Designing a nanobody against an RCK C-terminal domain-containing protein

Target, an RCK C-terminal domain-containing protein from Pedobacter: MEKQLAKYGVPAEGIVTKLYIQRNRNSQTPYAIFTYKLNNKIWMQEVINTNSSLQVGDTLMLLCAKTDPEIFKIE
Starting nanobody, numbered straight through from its first residue: QVQLVESGGGLVQPGGSLRLSCAASGFTISSFIMGWYRQAPGKQRELVARFFRNGDALYADSVKGRFTISGDNAKNTVYLQMNSLKPEDTAVYYCNARPIPALGGSSDERYWGQGTQVTVSS

A model of the two together, with the target as the first chain:
């Protein structure tokens, strides 16, 4: 849960690198892929792009667990 | 209840191949970020491969060109095809699932299988 973020959370800036829409039989869901740097490494994650509000190059403010940067919150 | 069950591990000679399977229940794999991790004795667990919903995959440098992650939505199963295996690939391999968060959400919920042992030895 958020225990790692409460103890070890540090800010990070995500940058949207790719957008796509996944089409299932009767639905379409927009997604965004973003990257951020933490612990001398580049991390890549995915988020639901609600209302298609994100564009490539947009920034996301993140809180990431320093001990496990794959744990994140989008602020 | 979310459950991940890995299978397909075993003992194999260097240069050999194995195909790992991760059967998921309690959720649909098309709604989650699915991945494979491994942990060798005395080492930290490391990402091996991650499958994104658009079909893109992220691989650890040590396995690029040799390992392939794939998914079968109809069988609700994720696979790891491991070719050209080396002794340094010896580890317990874990399937991992994470929900895809919405904007303003978090991705701190993660689900793990029990693992399947892969041993590469002559």
């Amino acid at each position: 849960m958020e225990k790692q973020l409460a103890k070890y959370g540090v800010p990070a800036e995500g940058i949207v690198t790719k957008l796509y829409i996944q089409r299932n039989r009767n639905s379409q869901t927009p997604y965004a892929i973003f990257t951020y740097k933490l612990n001398n490494k580049i991390w890549m994650q995915e988020v639901i792009n609600t209302n298609s509000s994100l564009q490539v190059g947009d920034t996301l403010m993140l809180l990431c667990a320093k001990t496990d940067p794959e744990i994140f919150k989008i602020e | 209840q979310v459950q991940l069950v890995e299978s397909g591990g075993g003992l194999v000679q260097p240069g050999g191949s194995l195909r790992l399977s991760c059967a998921a229940s309690g959720f649909t794999i098309s709604s989650f970020i699915m991945g494979w991790y491994r942990q060798a004795p005395g080492k930290q667990r490391e990402l091996v491969a991650r499958f994104f919903r658009n079909g893109d995959a992220l691989y650890a440098d040590s396995v690029k060109g040799r390992f392939t992650i794939s998914g079968d939505n109809a069988k609700n199963t994720v696979y790891l095809q491991m070719n050209s295996l080396k002794p340094e690939d010896t580890a317990v391999y874990y399937c991992n699932a994470r929900p895809i968060p919405a904007l303003g959400g978090s991705s701190d919920e993660r689900y793990w299988g029990q693992g399947t042992q892969v041993t590469v030895s002559s």

Every structure and every statement about binding here was computed from predictions; nothing was measured in the laboratory.

1. The first variant made a single swap in CDR3, S to G at position 107. Predicted affinity was about level, so the working design stayed as it was. The binder's S107 had shared a backbone-to-backbone hydrogen bond with the target's F72 and rested its side chain against the same residue. G107 kept the hydrogen bond but lost the side-chain contact. Two neighboring contacts also went: binder R53 against target E46, and binder S106 against target K73. The small serine side chain was probably contributing little here.

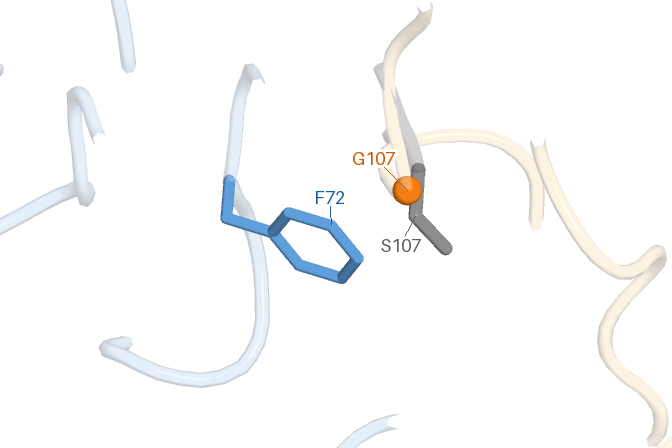
Close-up of S to G at position 107, with the old side chain in gray, the new one in orange and the target's F72 in blue. Throughout, dashed lines are the polar contacts of just the one model drawn; only those that persist from model to model count as bonds in the text.

2. Next came three swaps together: R to F at position 50 and R to W at position 53, both in CDR2, and L to Y at position 103 in CDR3. The result was a poorer predicted binder, and all three were dropped. In the working design, binder R50 formed a salt bridge with target E70 and its side chain hydrogen-bonded to the backbone of M44. Binder R53 lay against target Y20, Q22, Y31 and E46, with hydrogen bonds to the last three, and binder L103 sat on target V47 and L54. The variant's placement on the target was not predicted reliably, so its new contacts cannot be read. Phenylalanine has no charge to offer E70, which may have hurt, but the three swaps cannot be separated.

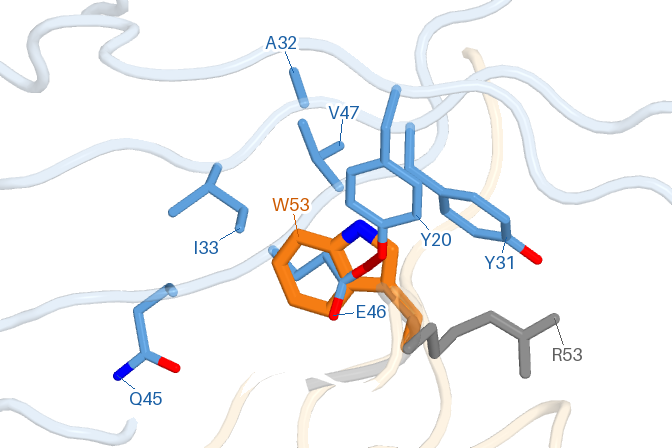
Close-up of R to W at position 53, the variant laid onto the earlier design's pose, with target residues Y20, Y31, A32, I33, Q45, E46 and V47.

3. Two CDR3 arginines were replaced in this variant, R to G at position 98 and R to N at position 110. Predicted binding was weaker, and the working design was kept. Binder R98 had used its side chain to hydrogen-bond to target Q45 and to the backbone of E70. Binder R110 had formed a salt bridge with target D68 and leaned on I71. Glycine has no side chain and asparagine no charge, so losing both arginines' polar contacts is a likely cause. With no dependable pose for the variant, neither loss can be weighed alone.

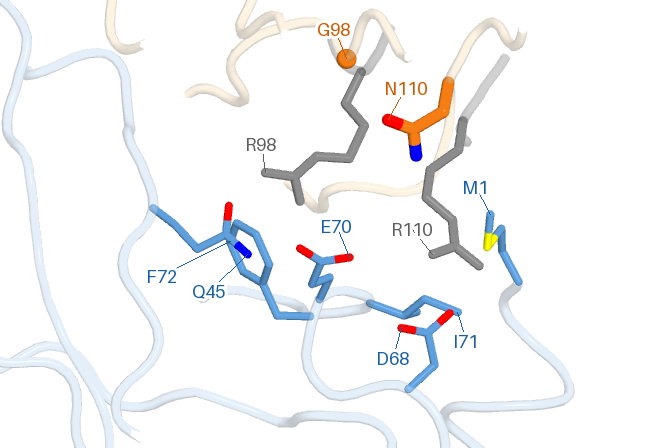
Close-up of R to G at position 98 and R to N at position 110, with target residues M1, Q45, D68, E70, I71 and F72.

4. This variant paired N to D at position 54 in CDR2 with D to N at position 108 in CDR3. It was predicted to bind about as well as the working design, which did not change. Binder D54 kept the backbone hydrogen bond to target Y20 and the contact with its side chain, and added a salt bridge with K18. Binder N108 stayed against target E2, as D108 had. Elsewhere, binder R53 lost its hydrogen bond to target Y31, and binder I100 its contact with E46. Target K18 already had an acidic partner in binder D56, so a second one may have added little.

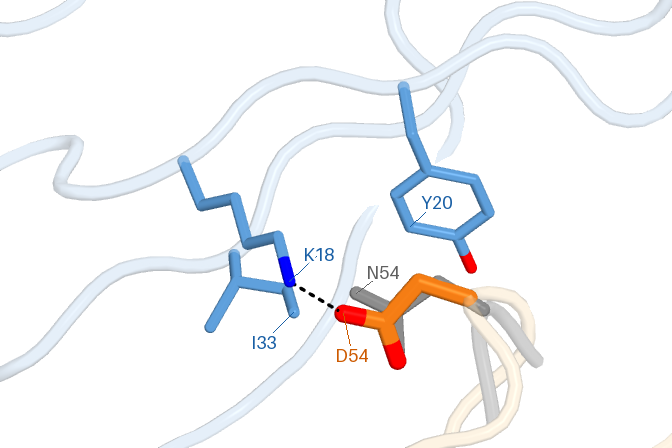
Close-up of N to D at position 54, with target residues K18, Y20 and I33.

5. A single CDR3 swap followed, P to K at position 101. It brought a predicted loss and was not carried forward. The binder's P101 had joined target I48 through a backbone-to-backbone hydrogen bond while its ring rested on F72. The lysine variant had no trustworthy pose, so what became of those contacts is unknown. A long, charged side chain is probably a poor match for the greasy surface of F72.

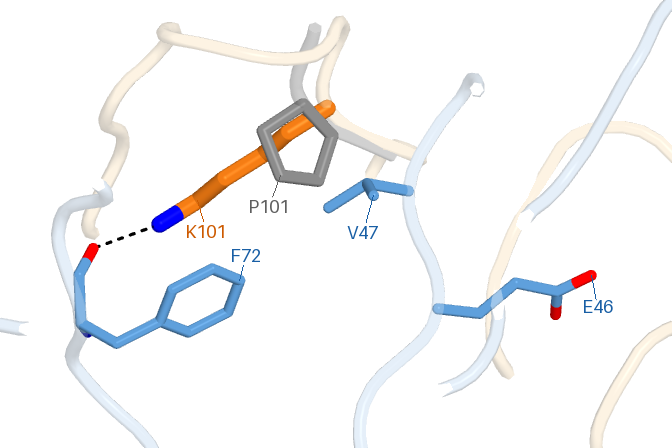
Close-up of P to K at position 101, with target residues E46, V47 and F72.

6. The swaps here were I to P at position 33 in CDR1 and F to K at position 52 in CDR2. Together they made a poorer predicted binder, and the working design stood. Binder I33 had touched target E46, while the ring of binder F52 had covered M44, Q45 and E46. No reliable interface was predicted for the variant. Lysine puts a charge where a greasy ring had met M44, which may be part of the trouble, though the proline cannot be excluded.

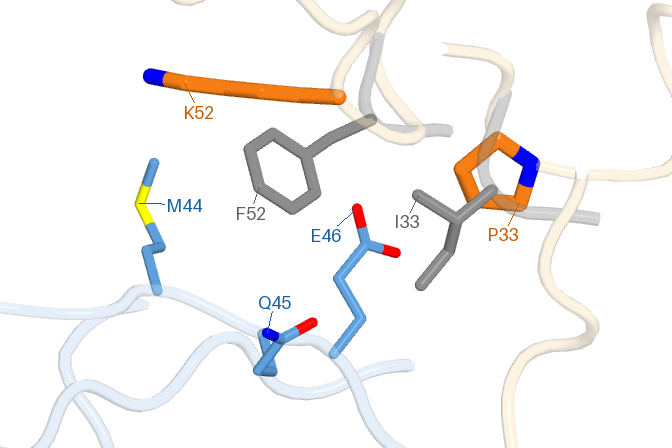
Close-up of I to P at position 33 and F to K at position 52, with target residues M44, Q45 and E46.

7. In CDR3, I to N at position 100 was combined with R to K at position 110. Predicted affinity was lower, so neither swap was kept. Binder I100 had been nestled against target Y31, E46 and V47, and binder R110 had held its salt bridge with D68 and its contact with I71. The model gave no dependable placement for the pair. Polar asparagine suits a greasy neighbor such as V47 badly, which may have contributed, but the variant does not isolate it from the lysine.

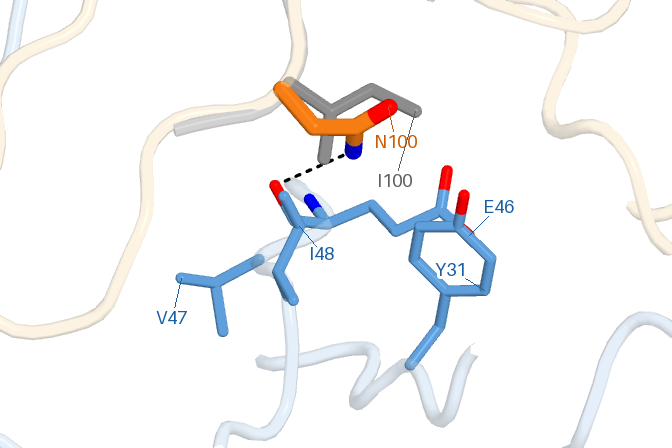
Close-up of I to N at position 100, with target residues Y31, E46, V47 and I48.

8. Position 108 in CDR3 was changed alone, D to S. Predicted binding was essentially the same, and the working design was retained. The aspartate had rested against target E2; the serine made no lasting contact with the target. Since aspartate and E2 are both negatively charged, there was probably little attraction to lose.

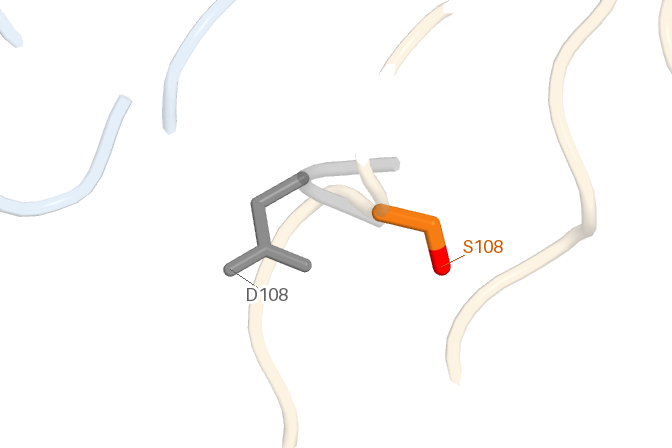
Close-up of D to S at position 108, the old binder laid onto the new pose, with no target residue close enough to be drawn.

9. This variant joined N to A at position 54 in CDR2 with A to W at position 102 in CDR3. There was no clear predicted gain or loss, and the working design carried on unchanged. Binder A54 still touched target Y20 but gave up the backbone hydrogen bond. Binder A102 had only grazed target V47, I48, T50 and I74, whereas W102 settled against I48, and binder L103 gained contact with T50. Against that, binder R53 lost its hydrogen bonds to target Q22 and Y31. The new greasy contact and the lost polar ones may have roughly cancelled.

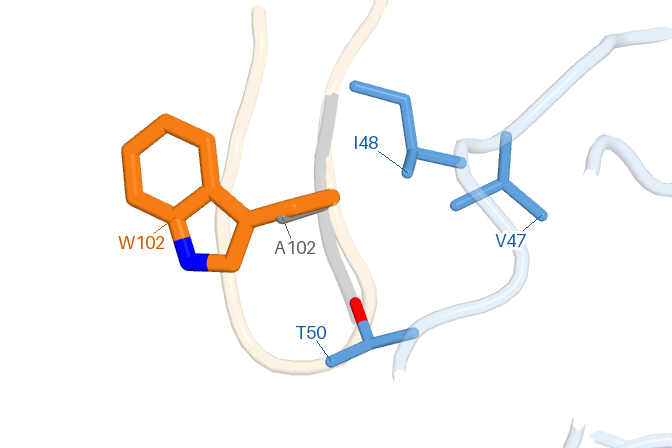
Close-up of A to W at position 102, with target residues V47, I48 and T50.

10. Two adjacent CDR3 residues changed next, S to V at position 107 and D to P at position 108. The variant came out level with the working design, which remained in place. Binder V107 still rested on target F72 but lost the backbone-to-backbone hydrogen bond. Binder P108 left E2 and made only a glancing contact with target M1. Binder S106 also let go of target K73, and binder R110 of I71. In return, binder L103 reached target N49 and I74, and that extra contact may have offset the losses.

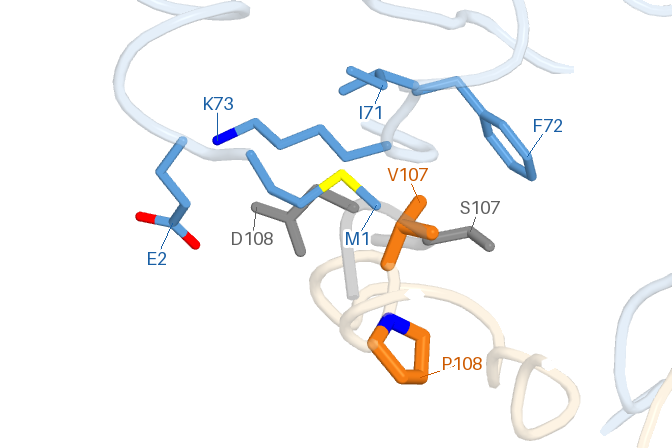
Close-up of S to V at position 107 and D to P at position 108, with target residues M1, E2, I71, F72 and K73.

11. Three CDR3 swaps were made at once: R to K at position 98, L to F at position 103 and S to T at position 107. Predicted binding was weaker, and all were discarded. They involved the hydrogen bonds from binder R98 to target Q45 and the E70 backbone, the contacts of binder L103 with V47 and L54, and the link between binder S107 and F72. Each swap keeps something of the original chemistry, and the variant had no reliable pose, so the contacts do not explain the result.

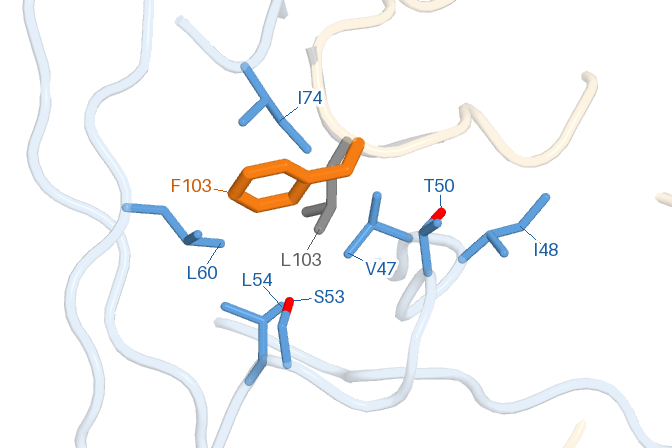
Close-up of L to F at position 103, with target residues V47, I48, T50, S53, L54, L60 and I74.

12. This variant combined F to Y at position 52 and R to Q at position 53, both in CDR2, with R to E at position 110 in CDR3. Predicted affinity hardly moved, so the working design was left alone. Binder Y52 kept the contacts with target M44, Q45 and E46 and added a side-chain hydrogen bond to the M44 backbone. Binder Q53 touched only Y20, losing the arginine's hydrogen bonds. Binder E110 made no lasting contact, as expected for an acid near the target's D68. The tyrosine's added hydrogen bond may have helped to balance these losses.

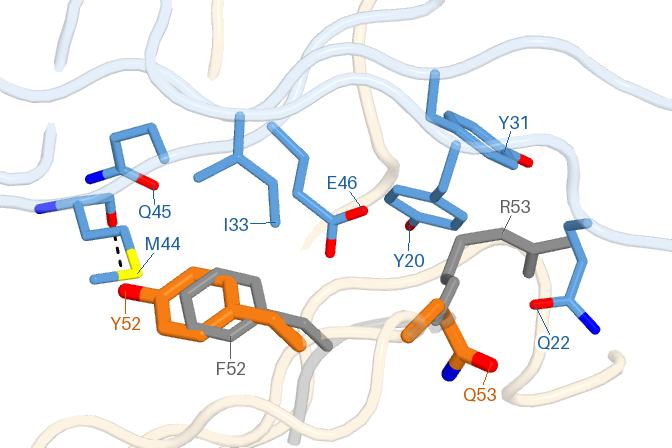
Close-up of F to Y at position 52 and R to Q at position 53, with target residues Y20, Q22, Y31, I33, M44, Q45 and E46.

13. Position 107 in CDR3 was tested again by itself, this time S to K. This was a poorer predicted binder, and the serine stayed. The residue at stake was again target F72, which binder S107 met through both its backbone and its side chain. The lysine variant could not be placed with confidence. Glycine and valine had both been tolerated here, in valine's case beside a second swap, so lysine's length and charge are the likely problem.

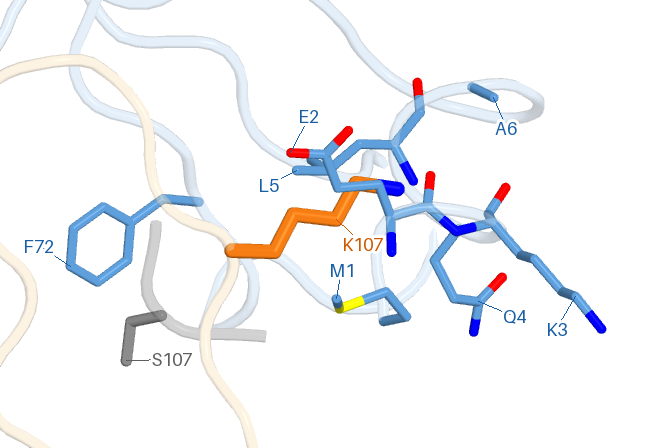
Close-up of S to K at position 107, the variant laid onto the earlier design's pose, with target residues M1, E2, K3, Q4, L5, A6 and F72.

14. A lone CDR2 swap came next, R to I at position 53. It gave a predicted gain, and I53 became part of the working design. The arginine's side-chain hydrogen bonds to target Q22 and Y31 disappeared. Binder I53 still lay against Q22, Y31 and E46, and its backbone hydrogen-bonded to both Y20 and E46. Binder I100 also gained contact with target I48, although binder R50 lost its salt bridge with E70. A greasy side chain probably suits the aromatic face of Y31 better than a charged one.

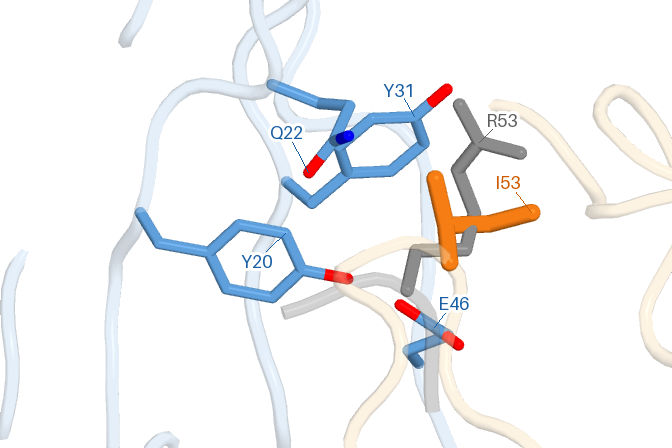
Close-up of R to I at position 53, with target residues Y20, Q22, Y31 and E46.

15. Building on I53, this variant made two CDR3 swaps, I to V at position 100 and D to E at position 108. Predicted binding was far stronger, and both swaps were carried forward. Binder V100 held the same contacts as the isoleucine, with target Y31, E46, V47 and I48. Binder D108 had touched M1 and hydrogen-bonded to the E2 backbone; E108 instead reached K3, L5 and I71 and hydrogen-bonded to the Q4 backbone. Binder R50 regained its salt bridge with target E70 and binder I33 its contact with E46, while binder L103 lost V47. Glutamate keeps the charge on a longer side chain, which may explain its wider reach, but the gain belongs to the pair.

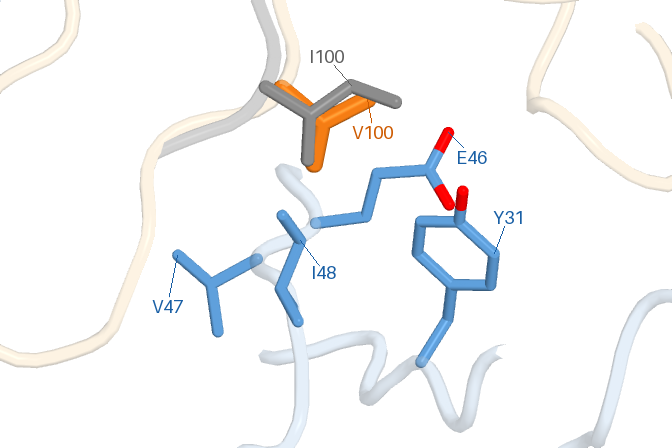
Close-up of I to V at position 100, with target residues Y31, E46, V47 and I48.

16. G to F at position 105 in CDR3 was the only swap here. The prediction showed no real change, and the glycine was kept. G105 had shared a backbone-to-backbone hydrogen bond with target I74. F105 lost it and merely brushed F72 and K73. Binder L103 recovered its contact with target V47, but binder S106 lost K73. The large ring found little target surface, which may be why its size brought no benefit.

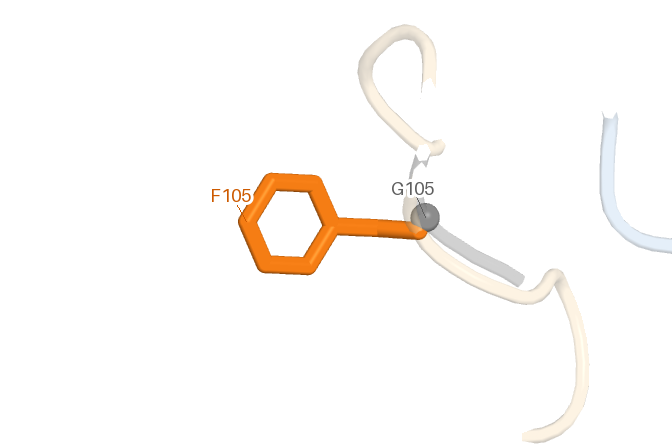
Close-up of G to F at position 105, with no target residue close enough to be drawn.

17. Three CDR3 swaps were then combined: P to A at position 101, S to G at position 107 and E to N at position 108. The predicted loss was large, and the working design was unchanged. Binder A101 kept both of the proline's contacts, with target I48 and F72. Binder G107 kept only its backbone-to-backbone bond with F72, losing the serine side chain's hydrogen bonds to the backbones of E70 and F72. Binder N108 still touched I71 but lost K3, L5 and the hydrogen bond to the Q4 backbone. The contacts lost at 107 and 108 are the likelier cause, though their shares are unknown.

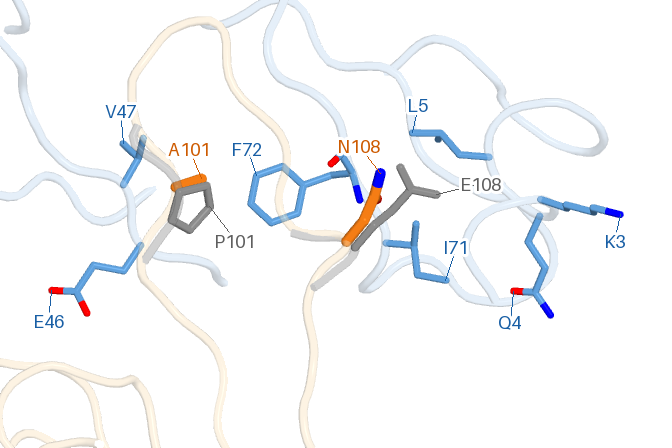
Close-up of P to A at position 101 and E to N at position 108, with target residues K3, Q4, L5, E46, V47, I71 and F72.

18. This variant placed two histidines, I to H at position 33 in CDR1 and R to H at position 110 in CDR3. It was a far poorer predicted binder, and neither was kept. Binder H33 stayed against target E46 and even added a hydrogen bond to it. Binder H110, however, lost the salt bridge with D68 and the contact with I71. Binder R50 lost its salt bridge with E70, R98 its hydrogen bond to Q45, and V100 its contact with I48. Binder E108 gained contact with E2 and a hydrogen bond to the K3 backbone. Fewer charged and polar links probably outweighed the gains, but the two swaps were not separated.

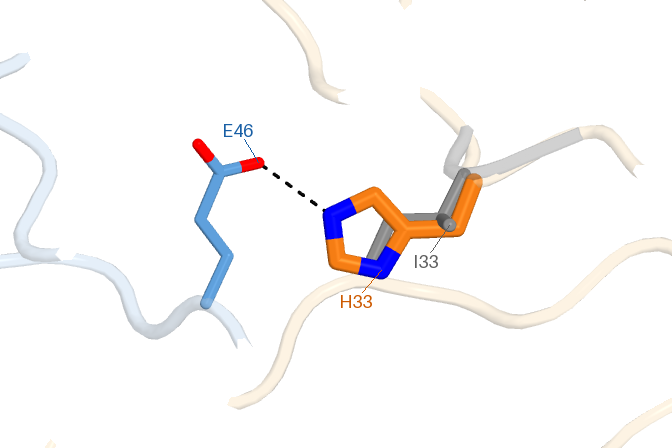
Close-up of I to H at position 33, with target residue E46.

19. The last variant brought together F to V at position 52 in CDR2 with G to D at position 104 and S to N at position 106 in CDR3. It was a better predicted binder, and all three swaps joined the working design. Binder V52 kept its contacts with target I33 and M44 but left E46. Binder D104 had no lasting contact, while N106 touched L5 as well as K73. Binder S30 gained a backbone hydrogen bond to target Q22, and I53 gained contact with the target's I33 but lost its backbone bond to Y20. Binder R50 exchanged its salt bridge with E70 for one with E46, and binder I33 lost E46. Asparagine is larger than serine, which may account for the added contact with L5; the gain cannot be assigned to one swap.

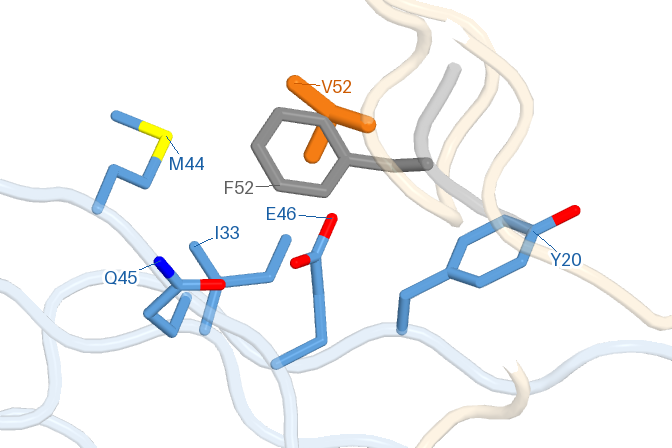
Close-up of F to V at position 52, with target residues Y20, I33, M44, Q45 and E46.

The best design overall was this last one, carrying V52, I53, V100, D104, N106 and E108. It is predicted to bind far more strongly than the starting nanobody.

Final design: QVQLVESGGGLVQPGGSLRLSCAASGFTISSFIMGWYRQAPGKQRELVARFVINGDALYADSVKGRFTISGDNAKNTVYLQMNSLKPEDTAVYYCNARPVPALDGNSEERYWGQGTQVTVSS

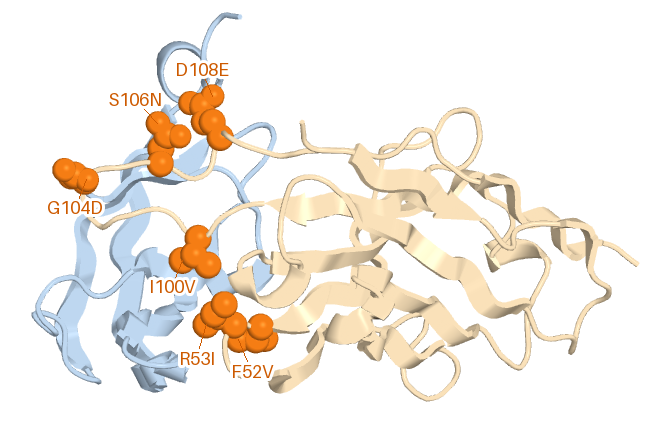
The whole final complex, with the target in pale blue, the binder in pale orange and the side chains that differ from the start as orange spheres.

What does this target appear to want? At its center, around target Y31, I33, M44, V47 and I48, the predictions favor greasy side chains on the binder. Isoleucine at 53 has the clearest support, since it brought a gain alone. Valine or isoleucine fits at 100, while asparagine there appeared only in a losing pair. Position 52 accepted phenylalanine, tyrosine and valine in various combinations; lysine was part of a loss. Leucine at 103 is the safer choice, although its aromatic replacements were never tested alone.

Along the target's 68 to 73 stretch, the predictions favor a compact residue at 107 and proline at 101. Lysine did poorly at each when tested alone. Glycine at 107 was harmless at first but later formed part of a large loss, so serine remains the better choice. At 108, glutamate accompanied the largest gain and reached target K3 to L5; shorter or uncharged residues had merely matched the original aspartate.

Charge matters at the edges. Binder D56 pairs with target K18, R50 with E46 or E70, and R110 with D68. Keeping these is sensible, but the evidence is mixed: R110 was lost in several poorer variants, yet glutamate there was tolerated alongside two other swaps. Arginine at 98 also looks worth keeping, since both variants that replaced it fell behind, always with other changes. Position 54 seems forgiving. Above all, the predictions advise against placing lysine beside F72 or giving up several polar contacts at once.